The starting design is a 74-residue minibinder set against a LysR-family DNA-binding transcriptional regulator from Bacteroidota. Everything said here about structure and binding comes from computed predictions, not measurements.

Target: MSDFRLKIFYSVAKNLSFTKAAEELYISQPAVTKNIKELESEYDFTLFLRKGNKIELTDAGKILLFHSEKIMDIYKQIRFDFDSLKENFSGTFQLGASTTLGQYLLPALMSQFHSKHPKIKMSLITANTEVIEKYLIEKKIELGMVEGKPKNKQLKYIPFLKDEIVAIAHTSQEISKKETLSLDELKKIPLVLRELGSGSLDIIRAAFRLENIQLKDLNIAMHLGSTEGIKSYLTHANTIGFVSIAAVNKDIKKGEFQVIDIEKIDIKRWFYFVYNQGVPEGNSDLFIKFATSHYNSLL

Starting binder: MRLTPEQRRALRELARRFKRARDGDEAEAVLREFAEVLRDVDDDDFIFFFLVFHDNLRERPSKRRYYELLFQAA

Modelled complex:
Amino acid sequence: MSDFRLKIFYSVAKNLSFTKAAEELYISQPAVTKNIKELESEYDFTLFLRKGNKIELTDAGKILLFHSEKIMDIYKQIRFDFDSLKENFSGTFQLGASTTLGQYLLPALMSQFHSKHPKIKMSLITANTEVIEKYLIEKKIELGMVEGKPKNKQLKYIPFLKDEIVAIAHTSQEISKKETLSLDELKKIPLVLRELGSGSLDIIRAAFRLENIQLKDLNIAMHLGSTEGIKSYLTHANTIGFVSIAAVNKDIKKGEFQVIDIEKIDIKRWFYFVYNQGVPEGNSDLFIKFATSHYNSLL
Amino acid sequence: MRLTPEQRRALRELARRFKRARDGDEAEAVLREFAEVLRDVDDDDFIFFFLVFHDNLRERPSKRRYYELLFQAA
């Protein structure tokens, strides 16, 4: 099997389109078809089926795709190892992060990393933790950063930093004048929480469960899909939100938000690096080592 | 961003003192010194150093007071 035919197969399989593969590879669609047919003849298996307007992988096609991904990863590792000899890393690096990490922590870290490795073309997709984990499994991203308990057995998690979720209110609102709330008081106060699938919501739920409180026992005014959305809502409503301290440290410094103590509730969590394989490779390994050596070596 | 050798030594000593803090008054003193050592550090970098330091907490008098000392002391 030639390296070029494997690349053609991989492109067709990822796009589920002969035409898009031809465009991606800068060859004709008949050339794509010819190479796929020759590959199918070599192994005596059909790799794709046409289902109306759509193309699907056969069982043989799924097997070949599984191995092709590993082979492409080995080619990436060869380039990385050669770049390591030159101390001049390059290539692409697609990251995913939960919204808290993607908005408040990762951009600064990525800027510093890119300054050190300017030939690495980086991108970041932000979404809730559940979506980021899905993108890792689907190989749409190479490395993730998430919060919450490791729960997906297909993924590996490396703890990075410990964070705290705090209860906050805007200083313009009457509720901000309360320094401490009992659990009974908290149940009566309207709350703003993150959406289902959020790592932040999962950790909050777990912390309340330790005190025998379920979300249904709380007065939930709103679920919002972003931490900035929660902060904006709080400026206009006499409500309490739960956010990472990393999302609100500047606002506390400016006197715009206040932390409210909640009796018996302490919500601490780990930020994790997360990936598909047993050990990180290539630019993912380089980034993890950069992040951990830069910050964790201070102490 | 890079800390000076003096800042790094000060933070390591503050982390050791904070880990050994026996009461809230000693913990608050350490937090004031931490904020002073990093007074001129950009807010985006300060949060990373805080999160590393924060993991060493044993006891706090209140979260409101703790974060007031850290962020509003400057």

Residues numbered above 100 below are the target's, and the rest are the binder's. Binder helix 3 lays I47, F48, F49, L51 and V52 on a largely hydrophobic surface including L105, L161, A246 and Y295. Helix 4 sets K63 and R64 along the stretch from Q258 to D266, with Y67 and F71 against I245. Helix 1 rests on the target's C-terminal leucines.

## Candidate 1

Would D44N+H54A+E68R+Q72R make the modelled complex more or less stable? Loop residues D44 and H54 form a salt bridge with K250 and lean on E164, respectively. In helix 4, E68 grazes Q258 and Q72 hydrogen-bonds to the I252 backbone.

About equally stable, so the starting design stays. A54 loses steady contact and the other three only brush the target, suggesting that the original contacts are dispensable.

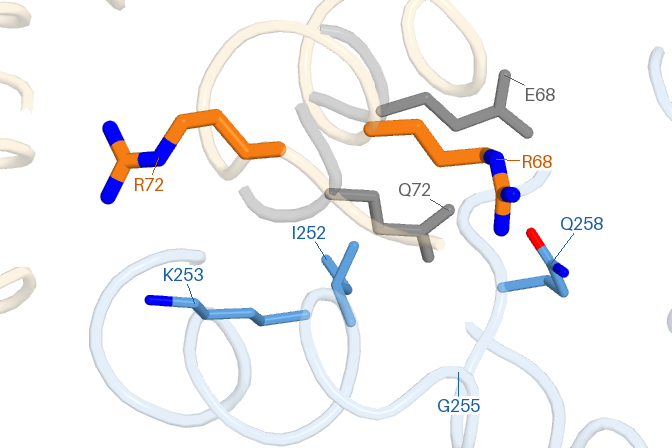
Q72R and E68R near target I252, K253 and Q258, with old side chains gray, new ones orange and target residues blue. Dashes in these pictures mark polar contacts in a single prediction; the text counts only contacts that most of the models share.

## Candidate 2

Does L51E hurt or help predicted binding? L51, in helix 3, lies against L105 and L161.

Neither, and it is not kept. Glutamate hydrogen-bonds to Y295 and rests against it. F48, F49 and V52 give up some packing while F50, H54 and S62 gain contacts, so the changes may cancel.

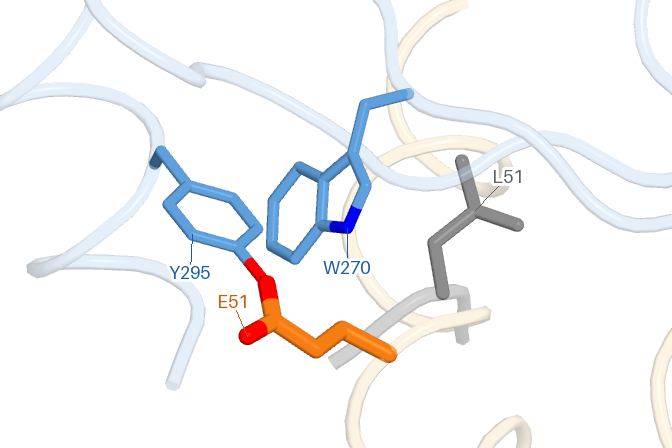
L51E near target W270 and Y295, with the old binder overlaid on the new pose.

## Candidate 3

Is M1Q+L3F+D44Y+Y67N expected to compromise binding? At the N-terminus, M1 skims Q112 and H294, and L3 touches L298. D44 pairs with K250, while Y67 hydrogen-bonds to E164 and covers I245 and V259.

Yes, severely, and the candidate is dropped. No reliable bound arrangement emerges. Asparagine could not match tyrosine's reach or hydrophobic surface, but any of the four replacements may contribute.

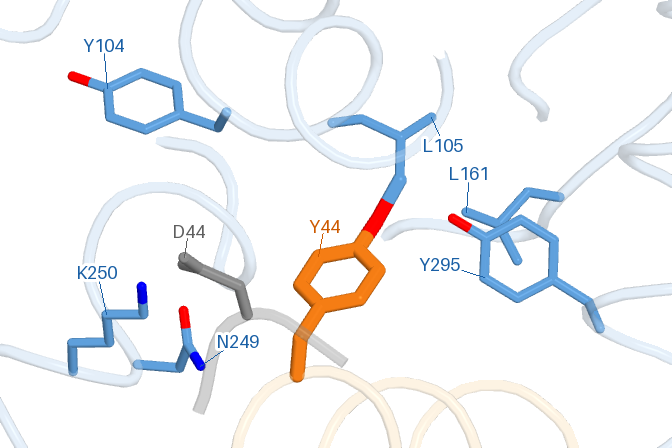
D44Y near target Y104, N249 and K250.

## Candidate 4

With L11F+D45T+R60K+R64L, would the predicted complex gain or lose stability? L11 in helix 1 grazes L299, D45 hydrogen-bonds to Q112, and loop residue R60 pairs with E164. R64's side chain hydrogen-bonds to the backbone of S176, K178 and V259.

It would lose a great deal, so nothing carries forward. The binder's placement becomes uncertain. Leucine's side chain cannot donate hydrogen bonds, making R64L a plausible but unproven cause.

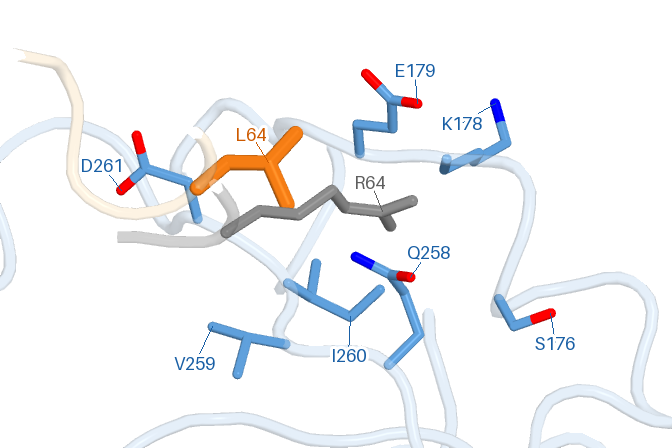
R64L near target S176, K178 and V259.

## Candidate 5

Say whether F49H+F53H+K63Q+R64E hurts or helps in the model. F49 rests on Y295 and L298, and F53 brushes L299. K63 forms salt bridges with E164 and D266, next to R64 and its backbone partners.

It hurts badly and is discarded, with no dependable docking. Removing two positive charges and adding a negative one probably suits this acidic region poorly, though the histidines also weaken helix 3's hydrophobic character.

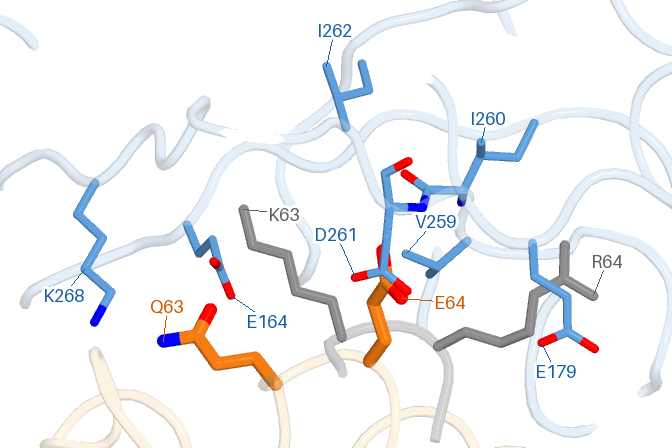
R64E and K63Q, overlaid on the earlier pose, near target E164, E179 and D261.

## Candidate 6

Does D25E compromise predicted binding? D25, in helix 2, has no lasting contact with the target.

It doesn't; it strengthens it, and this becomes the best design so far. E25 makes no lasting contact either, so the interface offers no explanation. Glutamate generally suits helices better than aspartate and might steady the binder's fold.

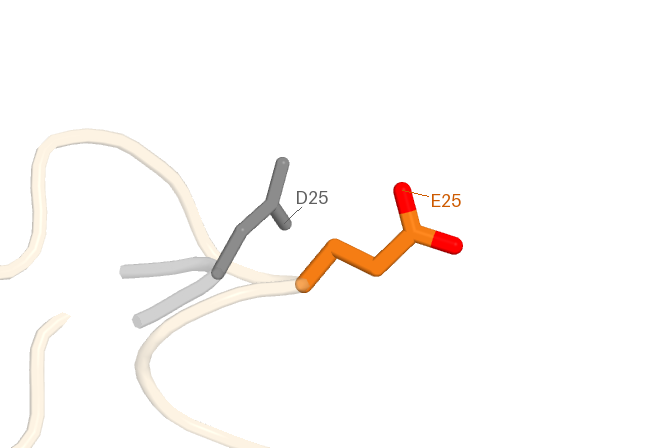
D25E, with no target residue close enough to be drawn.

## Candidate 7

If D45E went in, would the computed complex be more or less stable? In the best design so far, D45 of helix 3 hydrogen-bonds to Q112 and Y295.

About equally stable, so D45 stays. The longer acid keeps both bonds, which probably explains the tolerance. H54 and D55 lose their contacts with K162 at no evident cost.

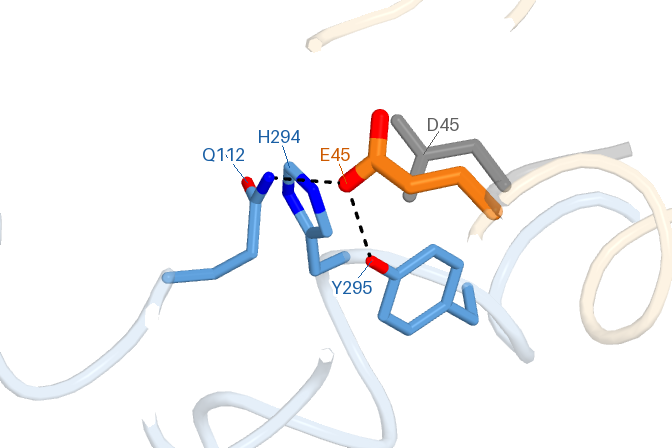
D45E near target Q112, H294 and Y295.

## Candidate 8

Would R12Q+F48I+L51Y+Y67K help or hurt modelled binding? R12 in helix 1 hydrogen-bonds to the L298 backbone. F48 nestles among L105, F160, L161 and Y295, L51 shares L105 and L161, and Y67 spans E164, I245 and V259.

It hurts greatly and is set aside. No trustworthy complex is predicted. Losing the rings at 48 and 67 may strip packing from both helices, although no replacement can be blamed individually.

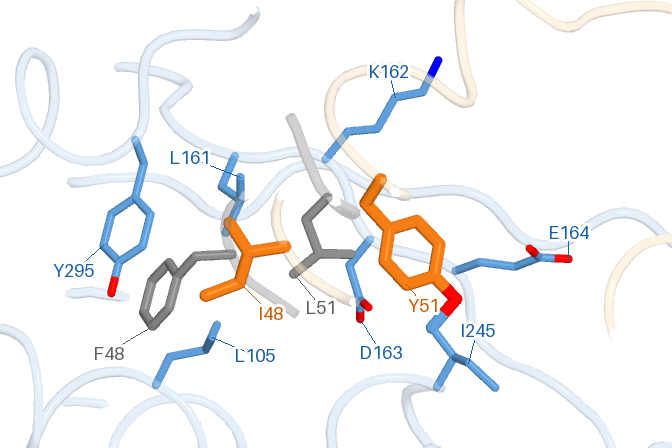
L51Y and F48I near target L105, L161 and Y295.

## Candidate 9

Tell whether R8Y+D44N+L57E+P61I is predicted to compromise binding. R8 in helix 1 leans on L298, and D44 touches A108 and pairs with K250. Loop residues L57 and P61 have no regular target partner.

It doesn't; predicted binding improves, and all four carry forward. N44 hydrogen-bonds to K250, while Y8, E57 and I61 make no steady contact. F48 gains A246 and R64 bonds to Q258, though some helix 3 packing is lost. The altered loop may seat the helices better, but D44N also appeared in candidate 1 without benefit, and the credit cannot be divided.

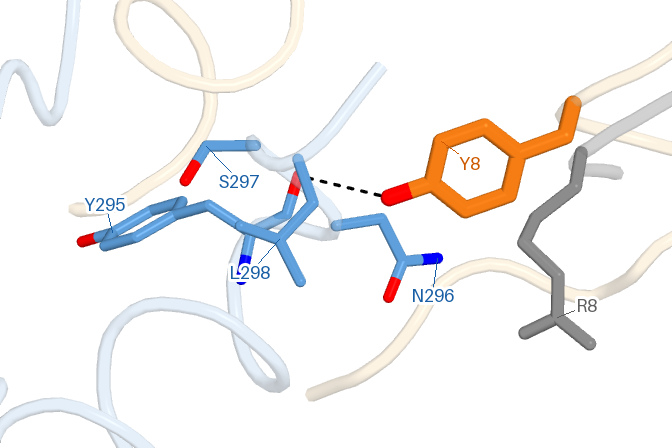
R8Y near target N296, S297 and L298.

## Candidate 10

How would S62K+R64Q+R65N+A73Y affect the complex's predicted stability? S62 hydrogen-bonds to E179, which R65 grazes. R64 holds Q258 and its three backbone partners, and A73, near the binder's end, touches I252.

The complex is far less stable, and the candidate is rejected. No convincing bound position is found. Glutamine, shorter than arginine and uncharged, may be unable to reproduce its bonds, though the other replacements could matter too.

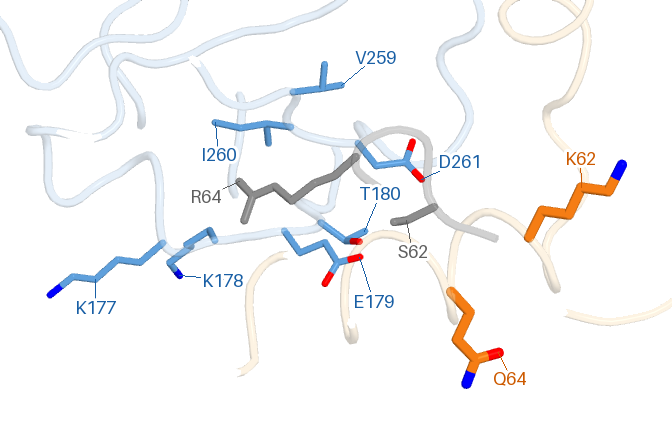
R64Q and S62K, overlaid on the earlier pose, near target K178, E179 and V259.

## Candidate 11

Does Q72R alone hurt or help computed binding? In the best design so far, Q72 of helix 4 has no persistent contact.

Neither, so Q72 remains. Arginine lies against I252 and K253, but A73 and F71 respectively lose those same partners. It seems mostly to take over its neighbors' contacts.

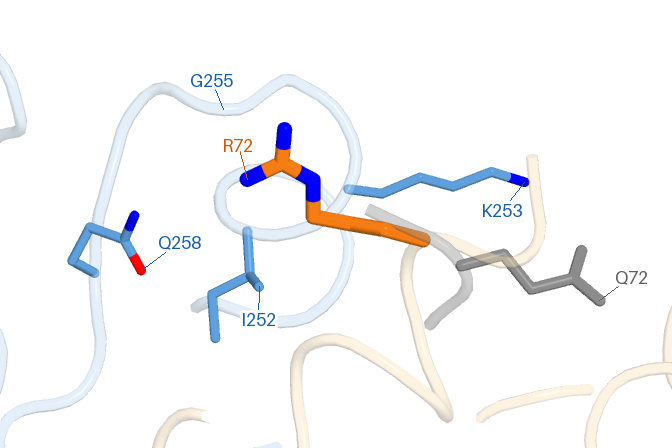
Q72R near target I252 and K253.

## Candidate 12

Would Y8L+L51M+V52Q+A74L compromise binding in the model? Y8 has no steady partner, and L51 now rests on K162. V52 only skims L161 and Y295, as the terminal A74 does K253.

No, it strengthens it, giving a new best design so far. M51 extends along K162, D163 and E164. Q52 lies on L161 and hydrogen-bonds to the Y295 backbone, L8 meets N296, and L74 makes no lasting contact. L3 and H54 also gain hydrogen bonds. Flexible side chains at 51 and 52 plausibly fit this partly polar edge, though neither is tested alone.

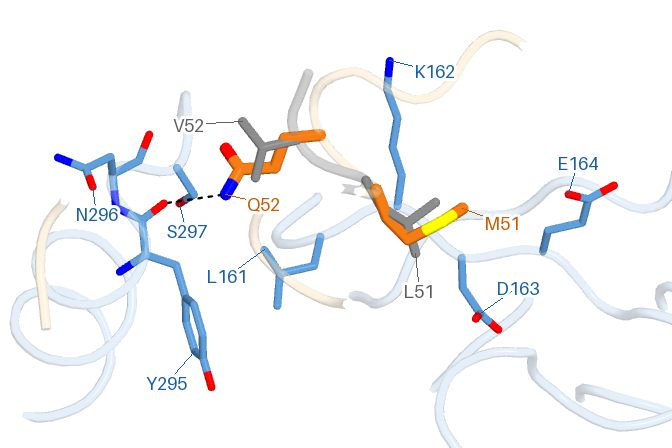
L51M and V52Q near target L161, K162, D163, E164 and Y295.

## Candidate 13

Would L8F leave the modelled complex more or less stable? L8, in helix 1, sits against N296.

About equally stable, and leucine stays. Phenylalanine touches the same residue, so its extra bulk apparently finds nothing more to grip.

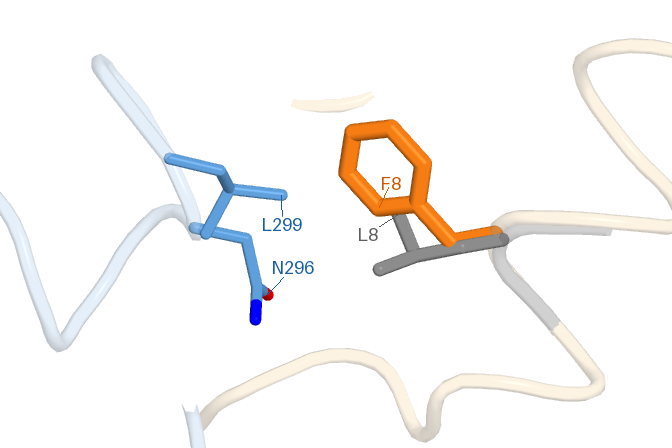
L8F near target N296 and L299, with the old binder overlaid on the new pose.

## Candidate 14

Is I47W+N56W+Y67I+F71W predicted to help or hurt? I47 contacts I245, A246 and N249, and loop residue N56 grazes K268. Y67 bonds to E164 and covers V166, I245 and V259, while F71 lies across I245, N249, I252 and K253.

It hurts greatly and is not adopted. W56 reaches D266 and W71 bonds to the N249 backbone, but W47 loses A246, W71 loses I245 and I252, and I67 contacts only I252 and V259. Both 67 and 54 lose their bonds to E164. The new shapes probably disrupt the shared fit around I245.

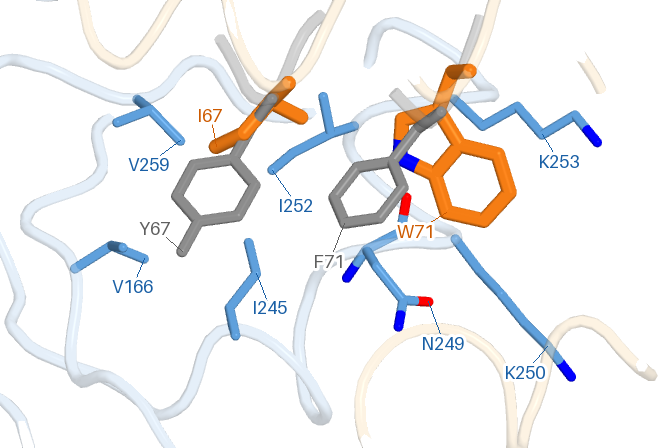
F71W and Y67I near target I245, N249, I252 and V259.

## Candidate 15

Does R2L+D43Q+F48L+R64N compromise expected binding? R2 rests on S293 and H294, and loop residue D43 brushes N249, K250 and K253. F48 contacts L105, L161, A246 and Y295, and R64 bonds to Q258 and the backbone of S176, K178 and V259.

Yes, severely, so it is dropped. L2 keeps only H294, and Q43 leans on K250. L48 loses L161 and A246, and N64 retains only the hydrogen bond to V259. The smaller side chains at 48 and 64 likely fall short, though their effects cannot be separated.

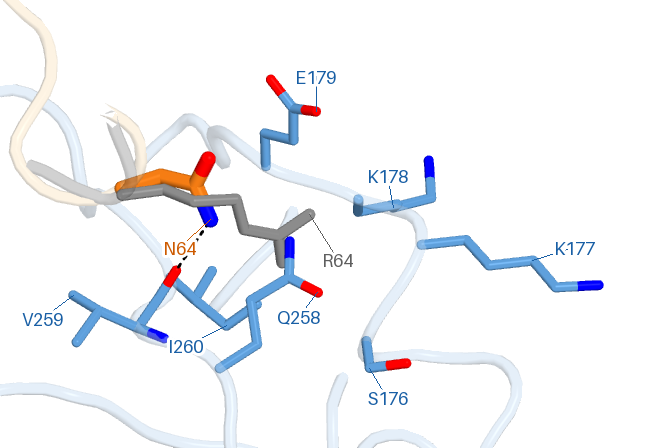
R64N near target S176, K178, Q258 and V259.

## What the target favors

The best design overall is candidate 12, carrying R8L+D25E+D44N+L51M+V52Q+L57E+P61I+A74L relative to the start. It is predicted to bind far better, with a confidently modelled interface.

Final binder: MRLTPEQLRALRELARRFKRARDGEEAEAVLREFAEVLRDVDDNDFIFFFMQFHDNERERISKRRYYELLFQAL

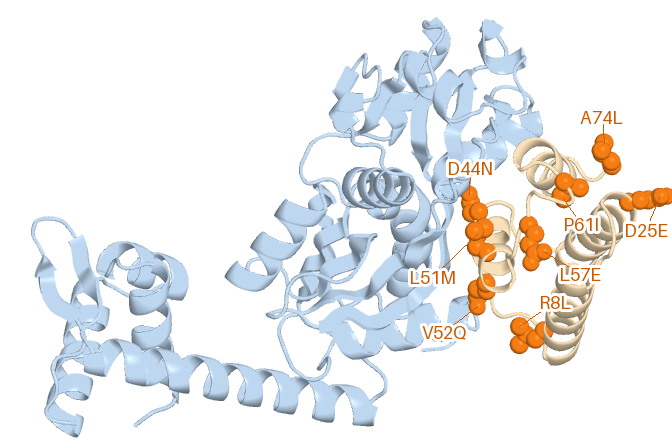
The final complex, with the target pale blue, the binder pale orange and side chains that differ from the start as orange spheres.

The predictions favor a hydrophobic face on helix 3, with phenylalanine at 48 among L105, L161, A246 and Y295, flanked by I47 and F49. Methionine at 51 and glutamine at 52 suit its polar border, and either acid works at 45.

On helix 4, they favor arginine at 64 to bond with the target's backbone, tyrosine at 67 to combine packing with a bond to E164, and phenylalanine at 71 over I245 and I252. K63, joined by R58 in the final design, supplies positive charge for the acidic E164, D261 and D266.

Positions 8 and 72 are tolerant, and residues away from the interface can matter, as D25E shows. The predictions argue against replacing F48, R64 or Y67, or crowding I245 with tryptophans. Every candidate that does so fares far worse, although each carries other replacements too.